# Fitting a minibinder to a ferric iron ABC transporter

This site on a ferric iron ABC transporter from Gammaproteobacteria poses a problem of mixed chemistry. Greasy side chains lie among charged ones and stretches of polar backbone, and a binder must accommodate them all. Here a 64-residue minibinder is mutated, and each variant is compared with the running best. All structures and effects come from computational prediction, so real binding may differ.

Target: MSRTLTVKDLTCKYEDQVVLESLSLKVKKGEIVCLLGASGCGKTTLLKAISGLLPLSAGRIKLNGNVIDDGKHWTPPEQRNIGMIFQDYALFPHLTVAENICFGIRDLAKEVQKERVEQMLEMVHLQDLGDRYPHQLSGGQQQRVAIARSLAYKPDLLLLDEPFSNIDTQVRHKLISQIRDIFKKRVLRRSL

Starting binder: QKIHVKNKYKLMDLLWQIVNMMFKEGLLTDKEYDRAVDYLAGFLPDKEIEAFKNDAKIVKKKLQ

Folding the sequences together gives this model.
């Protein structure tokens, strides 16, 4: 069975208090995880642990079959190839749409950057808007720019913060559907 | 301080999202947020630092 992410029996502490205890989570290739639940440090702690920004007290994390943290082996965050989108995504207001999208791939050849931006704009249905600034876009368009930016470096795993806990059901479903159309993948709910 | 790592812009994007999520969740004080922004500015060429710091002010207001 091919799995993008496996979190097994994860325990994390913050200032000597257990924040996550014996948490297990599995994500198959082609699946997207949407973290749902009340606001609090549990979601943030999990995202920091998966991203490599918080040490584990116990447990193991695998990405694409490789152990990235088991308390002894630790893969640096910059090598984990993880993208993230949260409810209040942060675009760079001073950059154009195209510049936002290619931000994470600035190290690649200029030709690759141009091709990738064009591909991402087409994928999120924002063709011809690459020279616009975020303030010139609707909220839904800005969200699609944030998605395109996170996809541009072809992440192995995309993490969605619980995006819409206080938004009515139809608006939430529409936004999840937009994300799903872009990834052509199933969105899974995970309560913490 | 300037940051020199492979894939530094990918790392900056990830950290930027996490810092803003932490601030929205009340896990960072105003001072801690500002220090994080100063740290993140180290990923950028000098000519982009002031624009990024202004970006951070705009985003900070939206999260409050």
């Amino acid at each position: 069975m091919s799995r993008t992410l496996t979190v097994k029996d994860l325990t994390c502490k913050y200032e000597d208090q257990v924040v996550l205890e014996s948490l297990s989570l599995k994500v198959k290739k082609g699946e997207i995880v949407c973290l749902l639940g009340a606001s609090g440090c549990g979601k943030t702690t999990l995202l920091k642990a998966i991203s490599g920004l918080l040490p584990l007290s116990a447990g193991r994390i695998k990405l694409n079959g490789n152990v990235i943290d088991d308390g002894k082996h630790w893969t640096p965050p910059e090598q984990r190839n993880i993208g993230m989108i949260f409810q209040d995504y942060a675009l760079f207001p001073h950059l154009t749409v195209a510049e936002n999208i290619c931000f994470g791939i600035r190290d690649l050849a200029k030709e690759v950057q141009k091709e990738r931006v064009e591909q991402m704009l087409e994928m999120v249905h924002l063709q011809d808007l690459g020279d616009r600034y975020p303030h010139q876009l609707s909220g839904g368009q800005q969200q699609r720019v944030a998605i395109a930016r996170s996809l541009a470096y072809k992440p192995d795993l995309l993490l969605l913060d619980e995006p819409f806990s206080n938004i009515d059901t139809q608006v939430r479903h529409k936004l999840i559907s937009q994300i799903r159309d872009i990834f052509k993948k199933r969105v899974l709910r995970r309560s913490l | 301080q300037k940051i020199h790592v492979k894939n530094k812009y990918k790392l900056m994007d990830l950290l930027w999202q996490i810092v803003n999520m932490m601030f929205k969740e009340g896990l960072l004080t105003d001072k801690e947020y500002d220090r994080a922004v100063d740290y993140l500015a180290g990923f950028l060429p000098d000519k982009e630092i002031e624009a990024f710091k202004n970006d951070a002010k705009i985003v900070k207001k939206k999260l409050q």

Mutations are always in the binder, and the residues they contact belong to the target.

## 1. K10P

Q: K10, in the binder's first helix, hydrogen-bonds to target N81 and rests against Y153. What does proline do here?

A: Predicted binding is stronger, and K10P is carried forward. P10 gives up the hydrogen bond but touches both G104 and Y153. Proline often suits the start of a helix, so it may steady this end while offering a compact nonpolar surface.

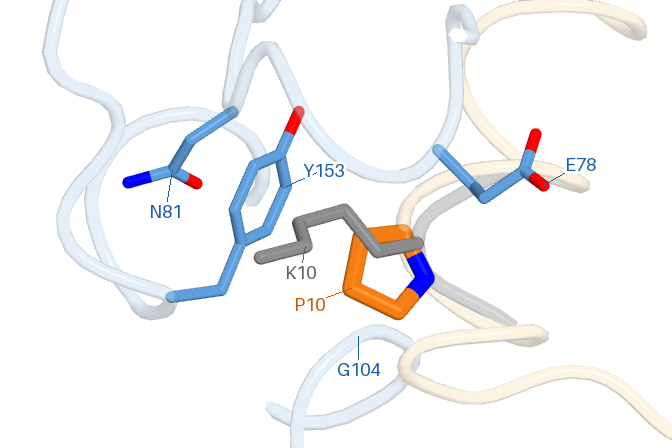
K10P near target N81, G104 and Y153, with the old side chain gray, the new one orange and target residues blue. In every panel, a dashed line is a polar contact in that particular model; the text follows the consensus of the predictions, so the two can differ.

## 2. W16L

Q: W16, in the same helix, lies against target A90 and F92 and hydrogen-bonds to the A90 backbone. Can leucine stand in?

A: The modelled interaction gets much weaker, with no reliable placement of the binder. Leucine lacks both the broad ring and its NH donor, and either loss could matter.

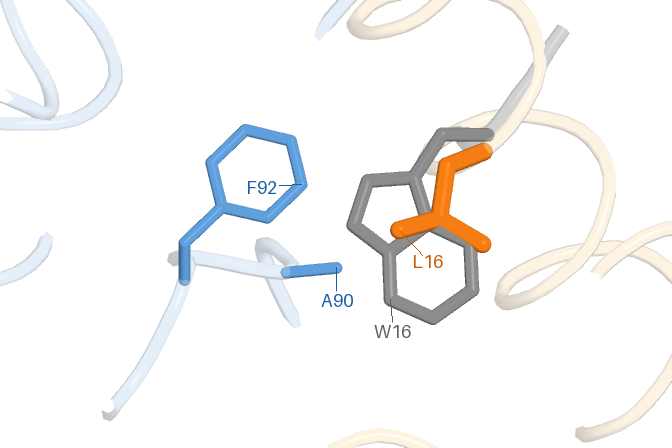
W16L beside target A90 and F92, with the variant overlaid on the earlier design's pose.

## 3. E25L

Q: Late in the first helix, E25 touches target S39. How does leucine fare?

A: The mutation is computed to be unfavorable. L25 contacts G40 instead. This small, polar loop probably offers leucine little nonpolar surface.

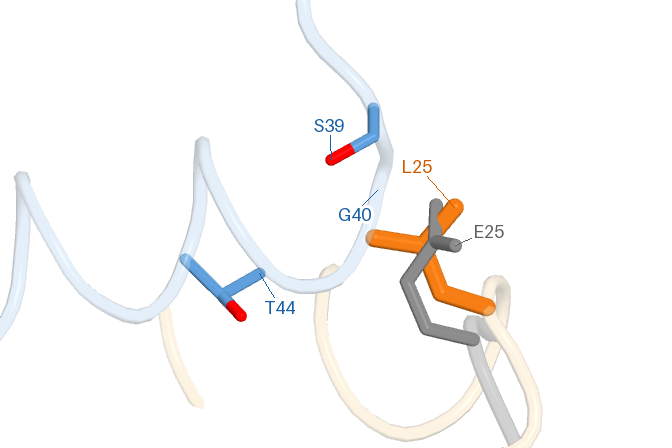
E25L near target S39, G40 and T44.

## 4. L11N

Q: L11 sits against P77 and E78 on a target helix. What happens with asparagine?

A: Predicted binding is far weaker. N11 hydrogen-bonds to the backbone of E78, R80 and I82, but it leaves P77 and the binder shifts. Binder Y9 loses F103, and P10 loses G104 and Y153. The new bonds apparently fail to repay the lost packing.

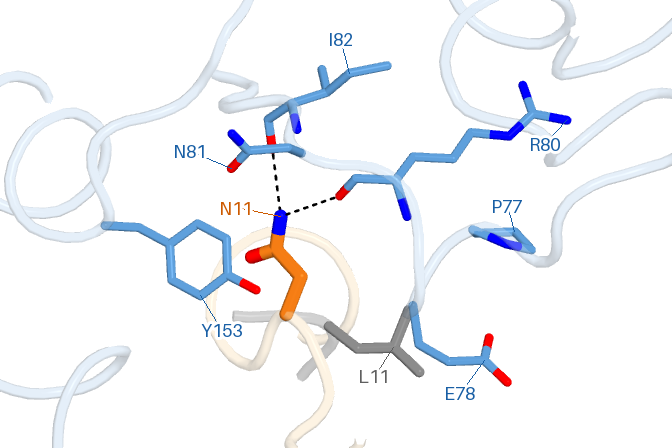
L11N among target P77, E78, R80, I82 and Y153.

## 5. L11Q, D13N, L44I and L63M

Q: L11 contacts target P77 and E78, and D13 forms a salt bridge with R149. Loop residue L44 touches F103, while L63, in the third helix, touches D88. What if all four change?

A: Together they make the modelled interaction much weaker. Q11 loses P77, N13 hydrogen-bonds to R149 and touches F103, I44 keeps F103, and M63 only grazes Y89 and A90. No single cause is isolated, though a polar residue at 11 echoes variant 4.

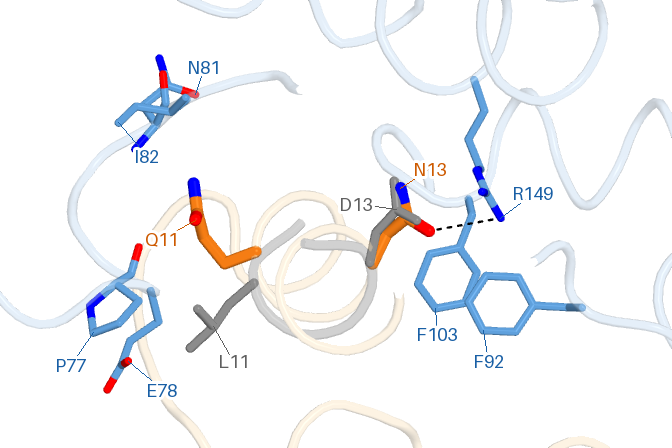
D13N and L11Q with target P77, E78, F103 and R149.

## 6. D13L

Q: What if D13, the salt-bridge partner of target R149, becomes leucine?

A: The swap is computed to be favorable and joins the running best. L13 nestles against F92, F103 and R149, while binder Q17 moves its hydrogen bonding from the A90 backbone to that of M84 and F86. With two aromatic rings nearby, nonpolar packing seems worth more than the charge pair.

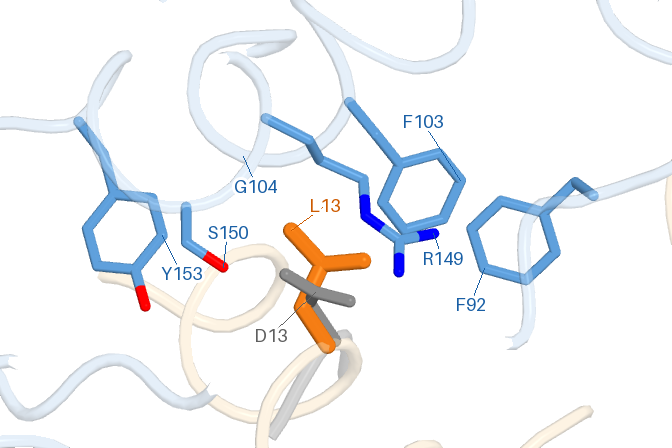
D13L among target F92, F103 and R149.

## 7. L13I, W16F, E25N and N54K

Q: L13 contacts target F92, F103 and R149, and W16 engages A90 and F92. E25 now pairs with K43, while N54, in the third helix, has no lasting partner. How do these four substitutions combine?

A: Predicted binding weakens sharply. I13 loses F92, and F16 keeps its packing but cannot make the hydrogen bond. Neither N25 nor K54 holds a target contact. Several losses could share the blame.

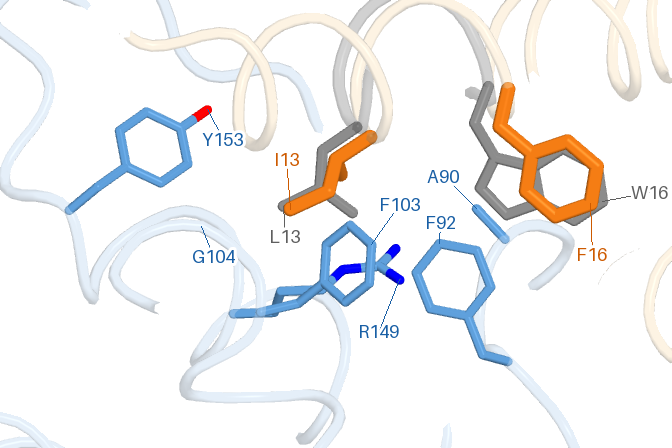
L13I and W16F near target A90, F92, F103 and R149.

## 8. Y9L, E25D, L44H and D55N

Q: Y9 spans target F103, G104, R106 and D107. E25 pairs with K43, L44 touches F103, and D55 lies along F92, P93 and H94, hydrogen-bonding to the histidine. What comes of replacing all four?

A: The set is computed to be highly unfavorable, and no dependable pose emerges. Disturbing several contact patches at once may be too much, but their separate costs are unknown.

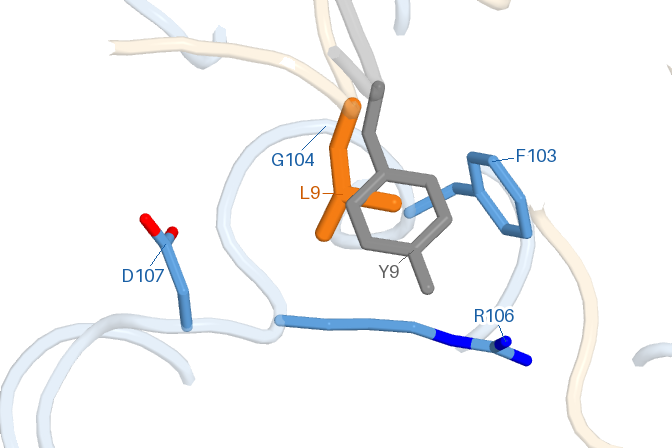
Y9L beside target F103, G104, R106 and D107.

## 9. E48D

Q: Binder E48, in the third helix, forms a salt bridge with target R106. Does a shorter acid make a difference?

A: Predicted binding is about the same, so E48 stays. D48 keeps the bridge, suggesting that either length can reach, although binder K47 now lies near the like-charged R106.

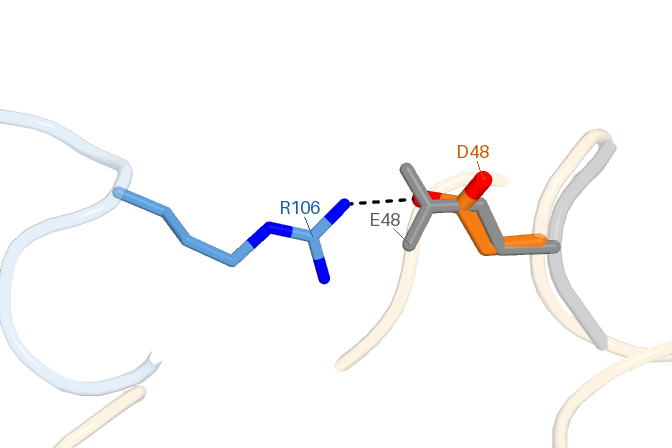
E48D beside target R106.

## 10. K6Y

Q: K6, in the loop before the first helix, only brushes target E78. What does tyrosine bring?

A: The modelled interaction gets far weaker. Y6 also just brushes E78, so local contacts do not explain the result. Farther along, binder W16 and Q17 lose their hydrogen bonds to the A90 and F86 backbones, respectively.

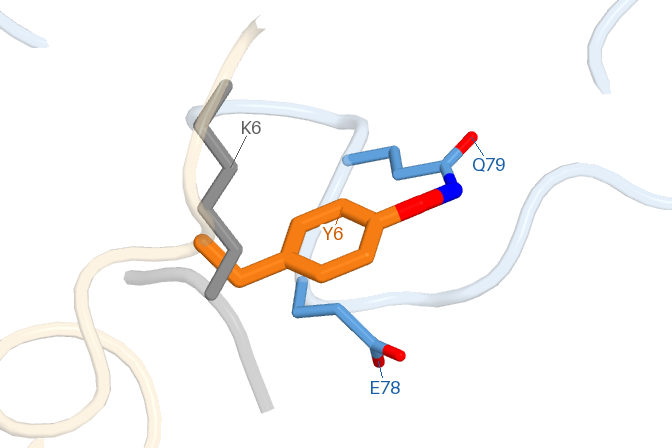
K6Y near target E78 and Q79.

## 11. K6P, L14R, Q17I and M22E

Q: K6 grazes target E78. Along the first helix, L14 touches M84, Q17 contacts M84 and F86 and hydrogen-bonds to their backbone, and M22 touches T44. What do these four mutations do together?

A: Predicted binding is stronger, and all four enter the running best. R14 hydrogen-bonds to the backbone of P77, R80 and I82 while lying against I82 and M84. I17 rests on M84 and F86, E22 keeps T44 and adds a salt bridge to target K48, and P6 still grazes E78.

Arginine plausibly fits because its long stem can pack while its tip donates to backbone carbonyls. Still, the credit belongs to the group.

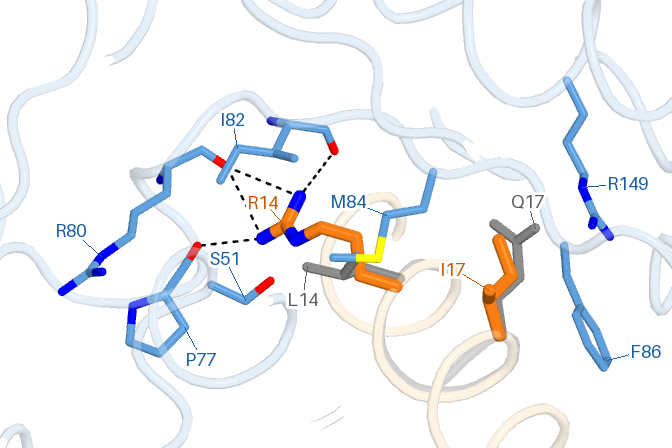
L14R and Q17I with target P77, R80, I82, M84 and F86.

## 12. I17V

Q: I17 rests on target M84 and F86. What if it is trimmed to valine?

A: The modelled interaction hardly changes, and I17 is retained. V17 reaches both partners, so the extra carbon appears dispensable.

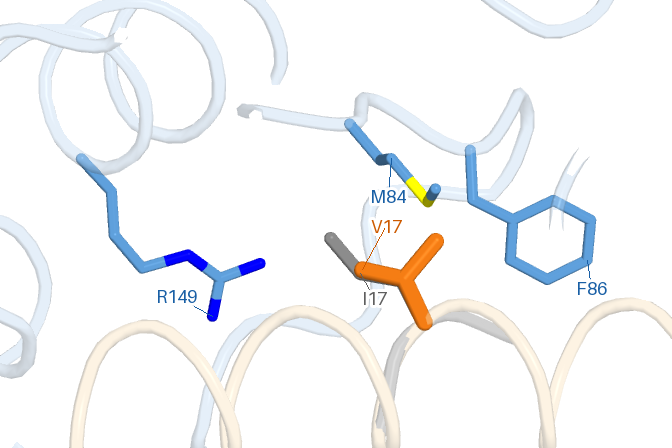
I17V beside target M84, F86 and R149.

## 13. V59L

Q: V59, in the third helix, touches target P93. How does the larger leucine do?

A: The change is computed to be roughly neutral and is not kept. L59 touches A90 instead, apparently trading one small nonpolar contact for another.

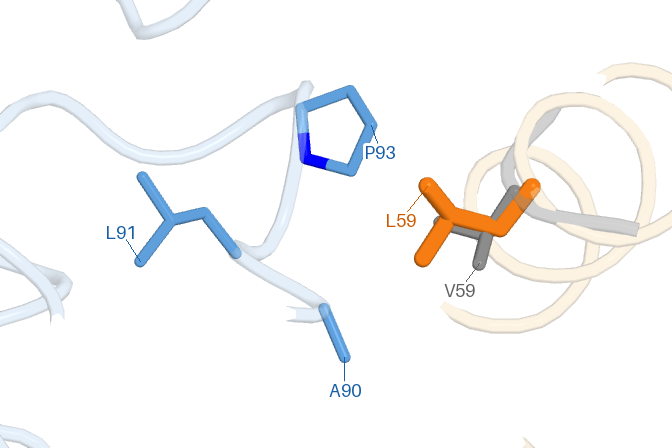
V59L near target A90, L91 and P93.

## 14. P6D, N7Q, L13Y and I17V

Q: P6 skims target E78, and N7 skims E78 and D107. L13 contacts F92, F103 and R149, and I17 contacts M84 and F86. What follows when all four are replaced?

A: Predicted binding is much weaker. Y13 loses F92, despite gaining Y153 and hydrogen bonds to S150 and the M84 backbone. D6 skims D107, Q7 touches E78, and V17 keeps its partners. Since I17V alone was neutral, suspicion falls on the other three, perhaps especially the bulky tyrosine.

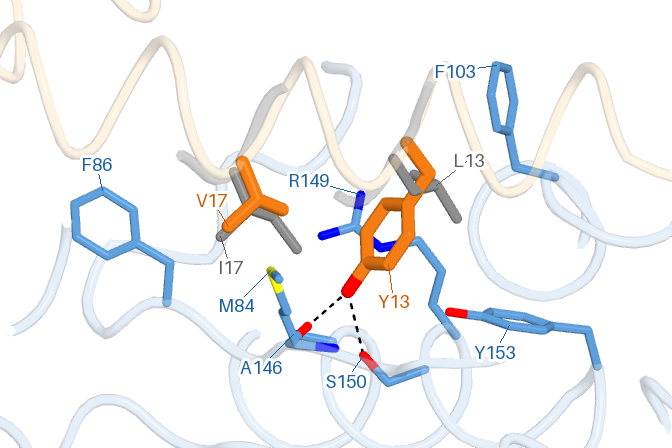
L13Y and I17V among target M84, F86, F103, R149, S150 and Y153.

## 15. F52H

Q: F52, in the third helix, lies against target F92. Can histidine take its place?

A: Predicted binding stays about level, and F52 remains. H52 makes only glancing contact with F92 and H94, suggesting that this ring pairing contributes little.

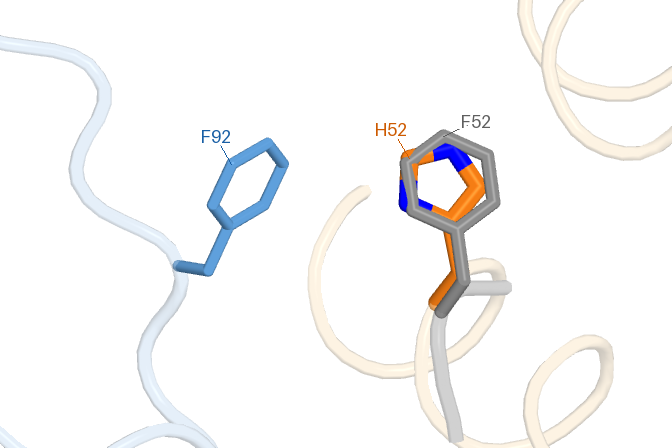
F52H beside target F92.

## What this target wants

The overall best is variant 11, which carries K6P, K10P, D13L, L14R, Q17I and M22E. Its predicted binding is far stronger than that of the starting binder.

Final binder: QKIHVPNKYPLMLRLWIIVNMEFKEGLLTDKEYDRAVDYLAGFLPDKEIEAFKNDAKIVKKKLQ

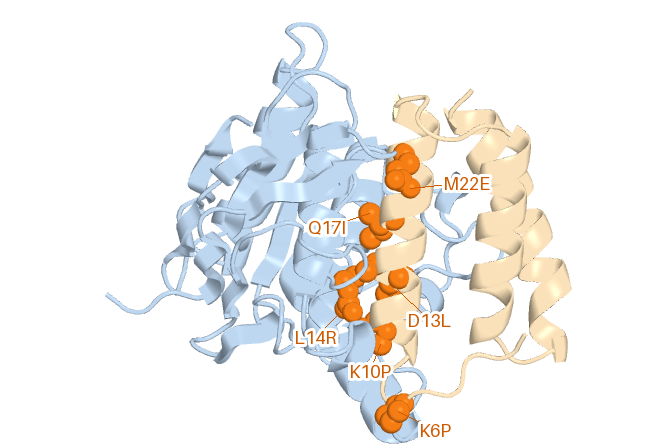
The final complex, with the target pale blue, the binder pale orange and side chains that differ from the start as orange spheres.

The binder's first helix carries most of the interface. The predictions favor proline at 10, leucine at 11 against target P77, leucine at 13 among F92, F103 and R149, and tryptophan at 16 over A90 and F92. Position 17 accepts isoleucine or valine. Arginine at 14, reaching the target backbone, and glutamate at 22, facing target K48, are favored as part of a group.

Binder Y9 and D55 make broad contacts, though neither was tested alone. Elsewhere, the third helix looks tolerant, accepting either acid at 48, phenylalanine or histidine at 52, and valine or leucine at 59.

The predictions argue against a polar amide at 11, leucine in place of W16 or E25, and tyrosine at 6. Added hydrogen bonds look most promising where the nonpolar packing around them is preserved.